An antibody Fv against BH3262

The surface this antibody covers on BH3262, a protein from Halalkalibacterium halodurans, is mostly helical, with a little loop at the edges, and mixes charged and polar side chains with exposed hydrophobic ones.

Target: MLNNTHKLGLLKDLLQGQDADQYMTLDQARQIDELTLAMMNDPNLSADVQATLESIQSKLEHNTSPFLASDVEQWLSELDHQ

Starting Fv: VH: EVQLVESGGGLVKPGGSLKLSCTASGFTFSNNRMSWVRQTPEKRLEWVAFISAGGSEKYYPDTVKGRFTISRDNAENTLYLQMSSLKSEDTAIYYCARTVNLSFDYWGLGTTLTVSS VL: DIQMTQSPSSLSASLGGRVTITCKASQDISGFVAWYQHKPGKGPRLLIHYLDTLQPGIPSRFSGSGSGRDYSFSISNLEPEDVATYYCLQKAKGKSFGAGTKLELK

This is the structural model for those sequences.
Amino acid sequence: MLNNTHKLGLLKDLLQGQDADQYMTLDQARQIDELTLAMMNDPNLSADVQATLESIQSKLEHNTSPFLASDVEQWLSELDHQ
Amino acid sequence: EVQLVESGGGLVKPGGSLKLSCTASGFTFSNNRMSWVRQTPEKRLEWVAFISAGGSEKYYPDTVKGRFTISRDNAENTLYLQMSSLKSEDTAIYYCARTVNLSFDYWGLGTTLTVSS
Amino acid sequence: DIQMTQSPSSLSASLGGRVTITCKASQDISGFVAWYQHKPGKGPRLLIHYLDTLQPGIPSRFSGSGSGRDYSFSISNLEPEDVATYYCLQKAKGKSFGAGTKLELK
Repeated sequence: MLNNTHKLGLLKDLLQGQDADQYMTLDQARQIDELTLAMMNDPNLSADVQATLESIQSKLEHNTSPFLASDVEQWLSELDHQ
Repeated sequence: EVQLVESGGGLVKPGGSLKLSCTASGFTFSNNRMSWVRQTPEKRLEWVAFISAGGSEKYYPDTVKGRFTISRDNAENTLYLQMSSLKSEDTAIYYCARTVNLSFDYWGLGTTLTVSS
Repeated sequence: DIQMTQSPSSLSASLGGRVTITCKASQDISGFVAWYQHKPGKGPRLLIHYLDTLQPGIPSRFSGSGSGRDYSFSISNLEPEDVATYYCLQKAKGKSFGAGTKLELK
């Protein structure tokens, strides 16, 4: 099991791999969904990271087209302050 | 064992309101996205509401938007669906469902709403 | 909204046989499909998520495939417990189900 620092790094890599001109693949969506769920199980997770993970999950639930670049930029900024 | 138990269904006249409840056990409710899905008398399944784990994000299809409100109480492990301005086409069995892998992996047995004059 | 056209609406097959159910989406859904089994008096049961990934405990005689707008679900080596109604779900944009396929044994 990866620790939360490693999971966070993987999540950032997955988000940075999003391109406004490309649709999200099934494997990308699966990885983001499974990784965010695993991170949510950490009882020491900060409230700010929790809110960011919930935003990612919710956008994924409703739109498997590419994430908006503005959403990705915001999420990466929020995750970088960890 | 994951368990989801719906309640609060009944008979309501058109234009009326009703609130459904779903009690969850066997998993960490506050970490999980939840949804309501209904089955019409014609046996069609329709998603009707989604709520994020913390409760801050909510989504609805256009058919119920503005009339239905999903909510949750994480301290009580309970999911709710407030329905108003009910129409005959809202008649259905309403299922509480846990949302994992962009899918509904566990469902309750449902509670029946009938909207009839 | 994405519509899922599921066929056939009902089918009858022999024990030990194989059946295939199809769903056609109104637009490309890039493999974002799941398959459900529903028996009266119970909640639906998720069989396959993410196109072809079996839920834990689901036998490998259940399978899913497809791409673009066209998706298939198959059951091989049919058993009596497979009598049910089966639904596809698209999860690419919102969530929408096919109309269902009622499977009976001959």

Every structure and binding effect here is computed, and however plausible, none has been measured. H: and L: mark the antibody's heavy and light chains, numbered sequentially, and unprefixed residues are the target's. Each variant is made from and compared with the baseline, the best design so far.

We begin with H:R33V/H:S56G. H:R33 forms salt bridges with D33 and E61 and lies against Q57 and E61, while H:S56 grazes E54. Predicted affinity is essentially unchanged. Valine still meets Q57 and E61, and glycine makes no lasting contact. The salt bridges seem dispensable here, perhaps offset by new hydrogen bonds to Q57 and S58 nearby.

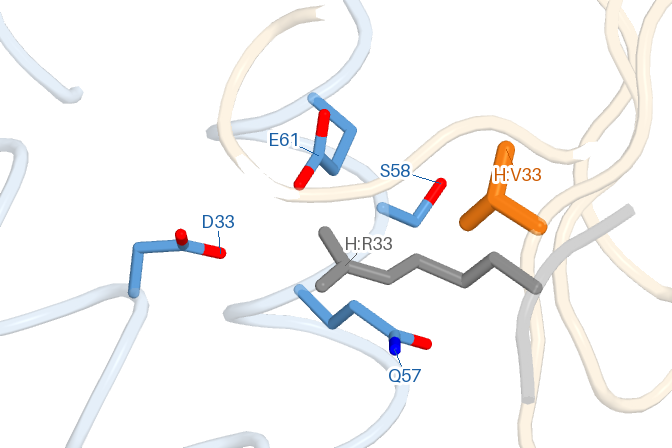
H:R33V near D33, Q57, S58 and E61, with the old side chain gray, the new one orange and target residues blue. Each close-up shows one of several predicted models, with close polar atoms joined by dashes; the text follows the consensus of the predictions, so the two can differ.

In H:N31S/L:K91A, the asparagine being replaced hydrogen-bonds to the M40 backbone, and the lysine only brushes T64. This variant is expected to be a stronger binder and becomes the baseline. Serine hydrogen-bonds to N41, while alanine remains marginal at T64. The shorter polar side chain may fit this helix end better, but the mutations cannot be credited separately.

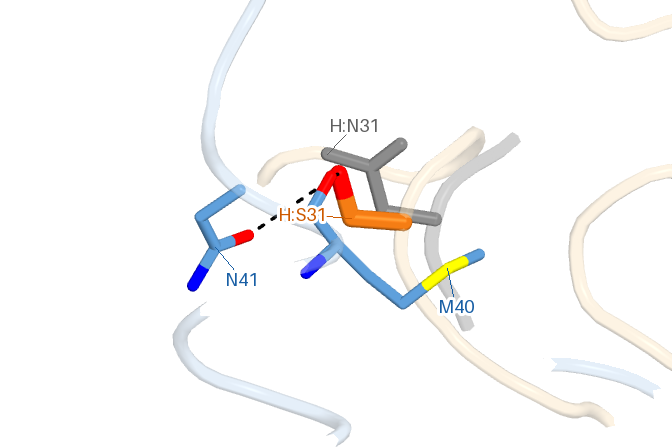
H:N31S beside M40 and N41.

L:S30D alters a CDR-L1 serine in faint contact with Y23 and L26. Predicted affinity holds steady. Aspartate merely skims L26, with no evident partner for its charge.

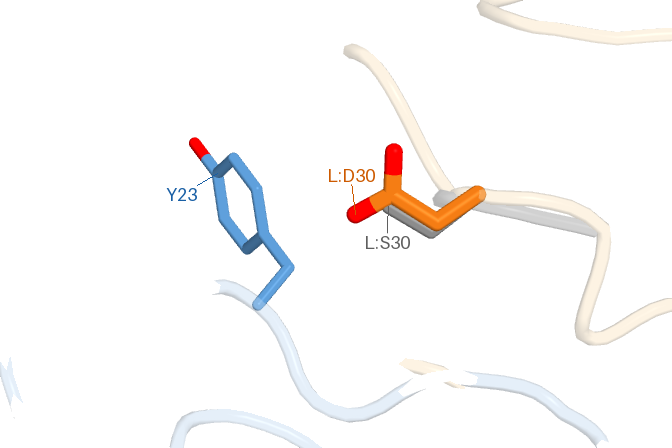
L:S30D near Y23.

L:S30I puts a branched hydrophobic side chain in place of the same serine. The model sees no real difference. Isoleucine does settle against Y23, but this contact is probably too peripheral to matter.

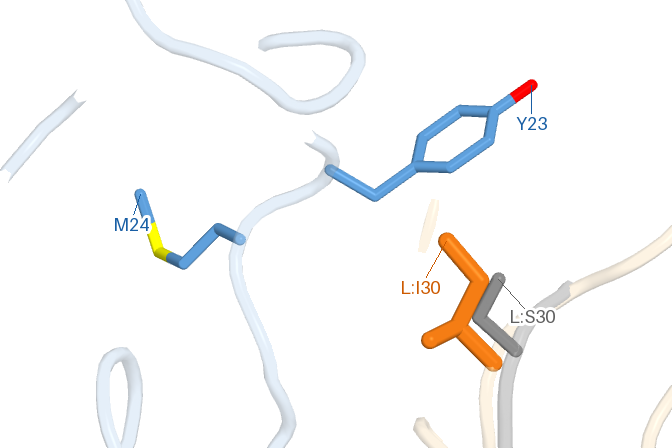
L:S30I with Y23 and M24.

H:F50N/H:S52R changes CDR-H2, where the phenylalanine rests against S58, E61 and H62 and the serine hydrogen-bonds to E54. A large predicted loss follows. Asparagine hydrogen-bonds to H62 but leaves S58 and E61, and arginine reaches S58 and pairs with E54, while H:R33 loses its bridge to D33. The new polar contacts may be poor compensation for the ring, or arginine may crowd the site.

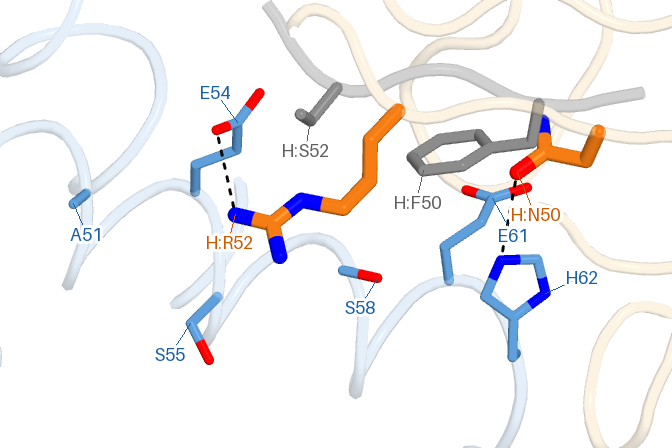
H:F50N/H:S52R facing E54, S58, E61 and H62.

H:S31W/L:K95R enlarges both the serine bonded to N41 and a lysine that engages E61 through a salt bridge and a backbone hydrogen bond. The variant is expected to be a much weaker binder. Arginine preserves the lysine's interactions, whereas tryptophan leans on N41 without the hydrogen bond, and L:L51 loses L26. That makes the bulky indole the likelier cause, though it is not tested alone.

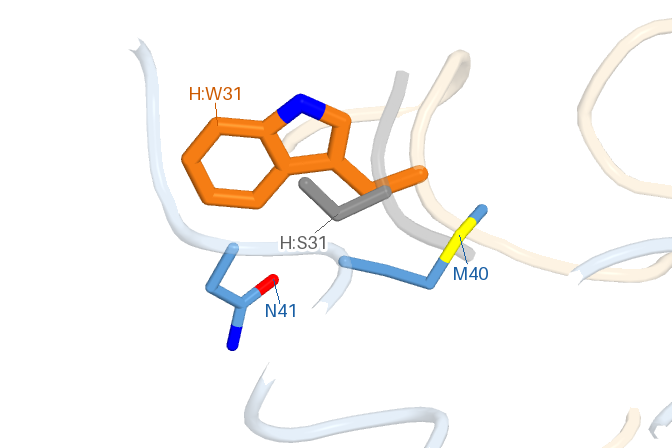
H:S31W next to M40 and N41.

H:S31N/H:L102F restores asparagine in place of that serine and replaces a CDR-H3 leucine lying against L60 and E61. There is no appreciable predicted change. Asparagine hardly reaches N41, while phenylalanine extends to A29, D33 and T64 and adds a backbone hydrogen bond to E61. A loss and a gain could be cancelling, or both could be small.

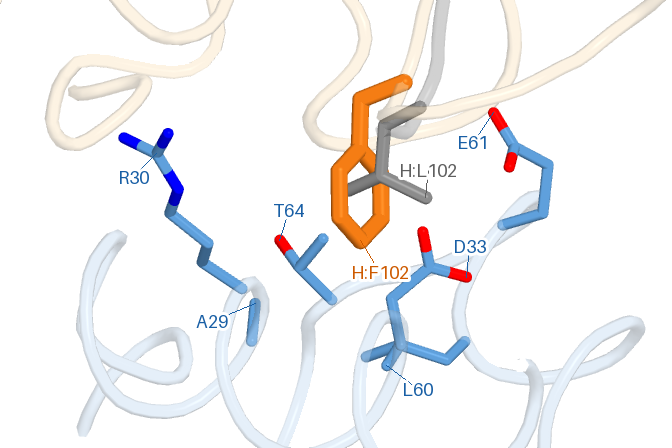
H:L102F among A29, D33, L60, E61 and T64.

H:T99N changes a CDR-H3 threonine that only just reaches E61. Predicted affinity increases, and this becomes the baseline, with H:N31S/L:K91A retained. Asparagine sits against E61 and hydrogen-bonds to it, although H:R33 and H:Y59 give up some packing. Its amide projects farther than the threonine hydroxyl, which plausibly lets it serve as a donor to the glutamate.

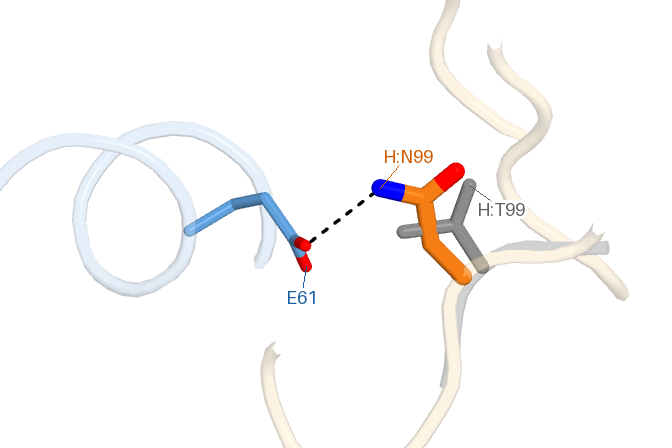
H:T99N beside E61.

In H:V100R/L:V33L, the heavy-chain valine grazes D33 and the light-chain valine has no stable target contact. The pair is predicted to be neutral. Arginine lies along L37 without forming a salt bridge to D33, and leucine stays out of the interface. An acid nearby evidently does not guarantee a partner for a new positive charge.

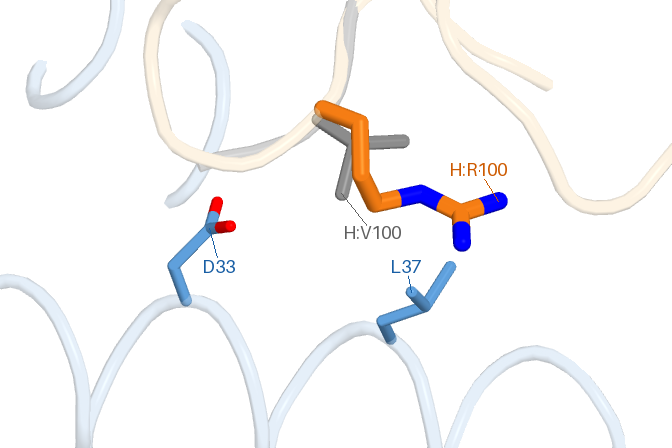
H:V100R near D33 and L37.

L:S30D returns on the current baseline, where the serine rests against Y23. Expected affinity stays level. Aspartate trades Y23 for a glancing contact with L26, again suggesting a tolerant position.

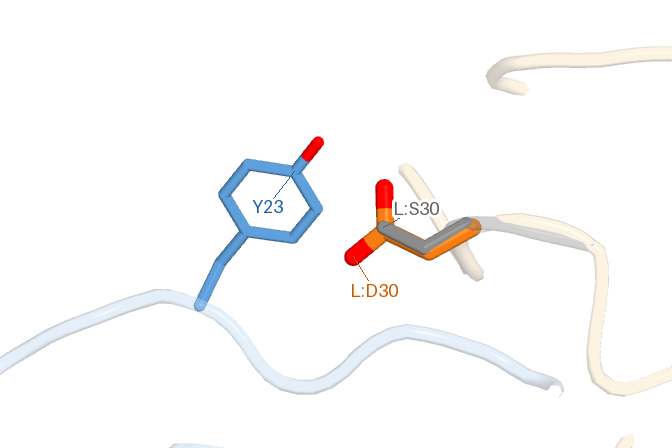
L:S30D and the neighboring Y23.

H:F50G/L:G31A removes the ring covering S58 and E61 and adds a methyl group to a glycine that skims L26. This is expected to reduce affinity sharply. H:G50 retains only a faint touch on H62, while L:A31 meets L26 and L:L51 loses it. New backbone hydrogen bonds from CDR-H2 to E54 do not rescue the variant. Both replacements of H:F50 accompany large predicted losses, which implicates the ring, although each has a companion mutation.

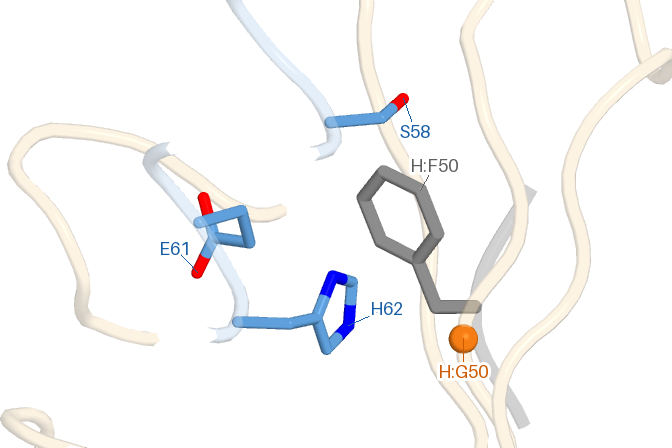
H:F50G opposite S58, E61 and H62.

H:A53P/H:S103A changes an alanine in light contact with M40 and E54 and a serine at the fringe of E61. By the model, binding is about as likely as before. Proline fits more closely against M40 and E54, while H:A103 makes no persistent contact. Neither change appears to count for much.

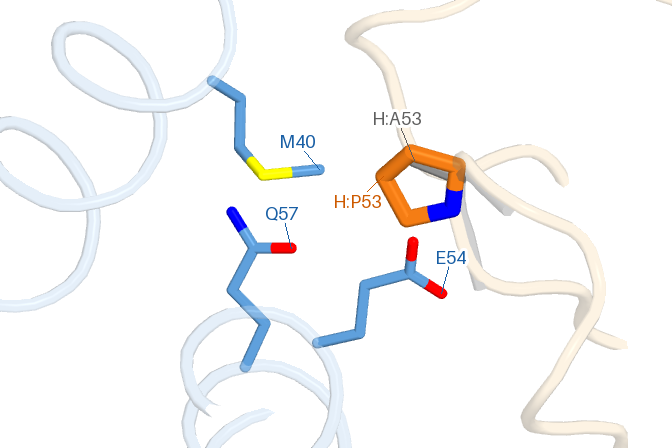
H:A53P, from the double mutant, with M40, E54 and Q57.

H:A53P alone tests that lightly engaged alanine by itself. Predicted affinity again stays put. Proline makes the same closer contacts, so the preceding result is unlikely to conceal a gain cancelled by H:S103A.

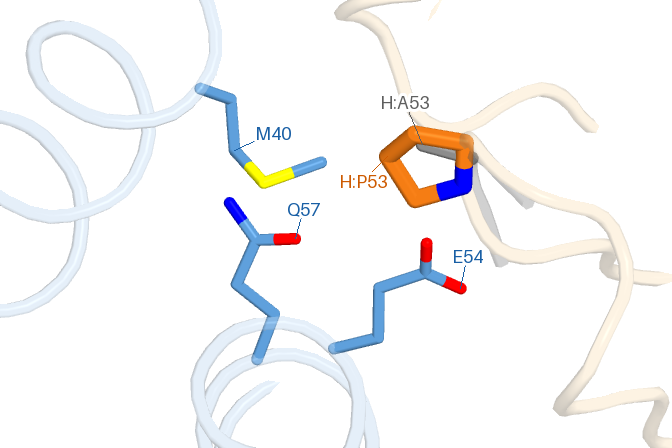
H:A53P as a single mutation, near M40, E54 and Q57.

L:F32I/L:Y50K replaces a phenylalanine spanning L26, A29 and T64 and a tyrosine lying against R30. Predicted affinity decreases steeply. Isoleucine keeps only L26. Lysine contacts R30 and forms a salt bridge with D33, but across the interface H:S31 loses its N41 hydrogen bond and M40 packing, and H:S52 its bond to E54. Those distant effects suggest the aromatic rings help seat the whole Fv.

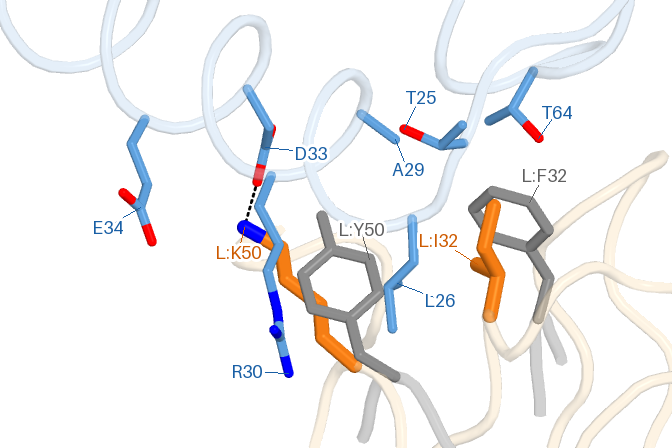
L:F32I/L:Y50K with L26, A29, R30, D33 and T64.

H:R33Y/L:Y50Q changes the arginine bridging D33 and E61, together with the tyrosine against R30. The variant is much less likely to bind, by the model. H:Y33 meets Q57 and E61 without salt bridges, L:Q50 touches L26 and hydrogen-bonds to R30, and H:S31 lets go of M40 and N41. Since valine was tolerated at H:33 on the starting design, tyrosine's bulk or the missing L:Y50 ring seems a better explanation than lost charge alone.

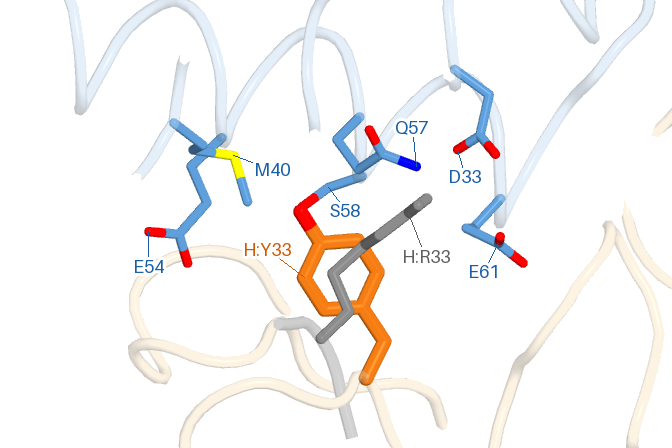
H:R33Y among D33, Q57, S58 and E61.

H:A53P/L:A91K combines proline, in place of the alanine grazing M40 and E54, with restoration of lysine at a position that brushes T64. The prediction is effectively a tie. Proline fits as before, and lysine remains marginal. With proline neutral alone, L:91 appears to matter little, pointing indirectly to H:N31S as the source of the earlier predicted gain.

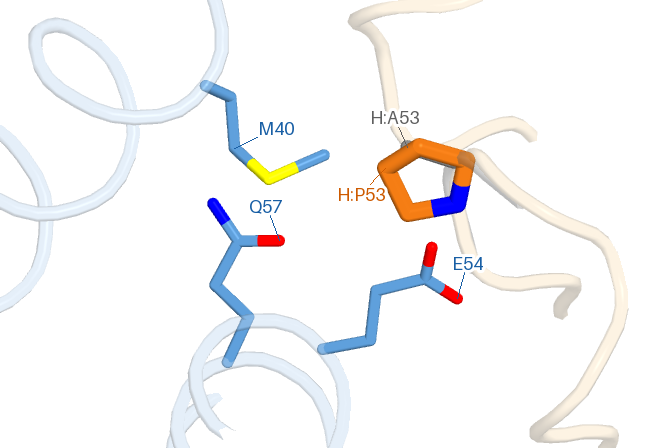
H:A53P, in the variant with L:A91K, beside M40, E54 and Q57.

H:G55A adds a methyl group to a CDR-H2 glycine on the edge of E54. It is expected neither to enhance nor to reduce affinity. Alanine stays just as marginal, and the extra packing that appears elsewhere brings no predicted benefit.

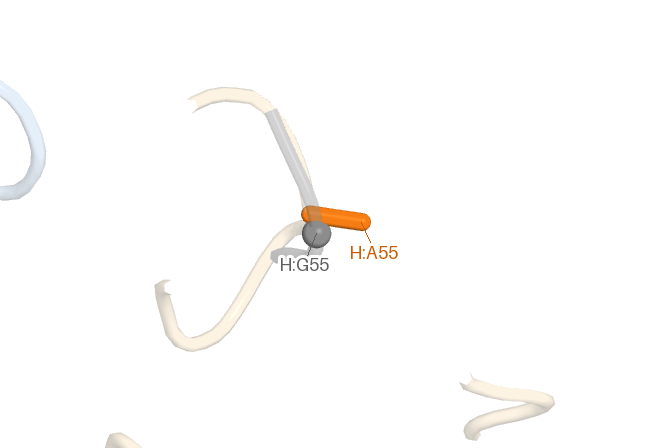
H:G55A, with no target residue close enough to draw.

The best design overall is therefore H:N31S/H:T99N/L:K91A, expected to be a stronger binder than the start, with a confidently modelled interface.

Final Fv: VH: EVQLVESGGGLVKPGGSLKLSCTASGFTFSSNRMSWVRQTPEKRLEWVAFISAGGSEKYYPDTVKGRFTISRDNAENTLYLQMSSLKSEDTAIYYCARNVNLSFDYWGLGTTLTVSS VL: DIQMTQSPSSLSASLGGRVTITCKASQDISGFVAWYQHKPGKGPRLLIHYLDTLQPGIPSRFSGSGSGRDYSFSISNLEPEDVATYYCLQAAKGKSFGAGTKLELK

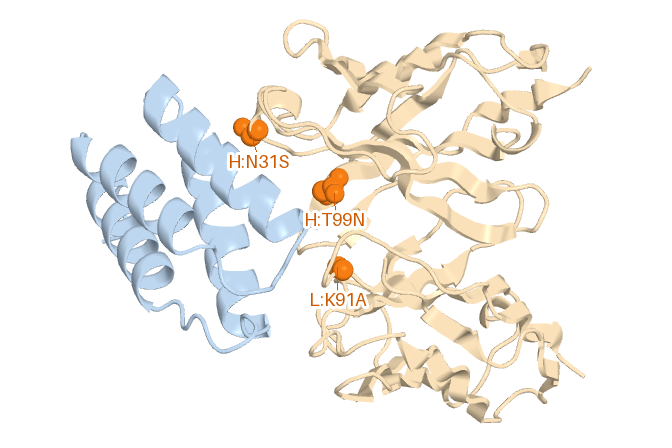
The final complex, with the target pale blue, the binder pale orange and side chains that differ from the start as orange spheres.

For this target, the predictions favor well-placed, compact polar side chains around an aromatic framework of contacts. E61 is the hub, met by H:R33, H:F50, H:N99, H:L102 and L:K95, and the clearest single lesson is to give it a hydrogen-bond donor such as asparagine at H:99. M40 and N41 appear to suit a small polar residue at H:31, and E54 takes hydrogen bonds from serines and backbone in CDR-H2. The predictions also favor keeping H:F50 over S58 and E61, L:F32 over L26, A29 and T64, and L:Y50 against R30, although this evidence comes from paired mutations.

They argue against trading those rings for smaller or polar side chains, even when a new salt bridge or hydrogen bond appears, and suggest caution with bulky replacements at H:31, H:33 and H:52. Changes at L:30, H:53, H:55 and H:100 are tolerated, but the extra edge contacts tried there bring no predicted gain.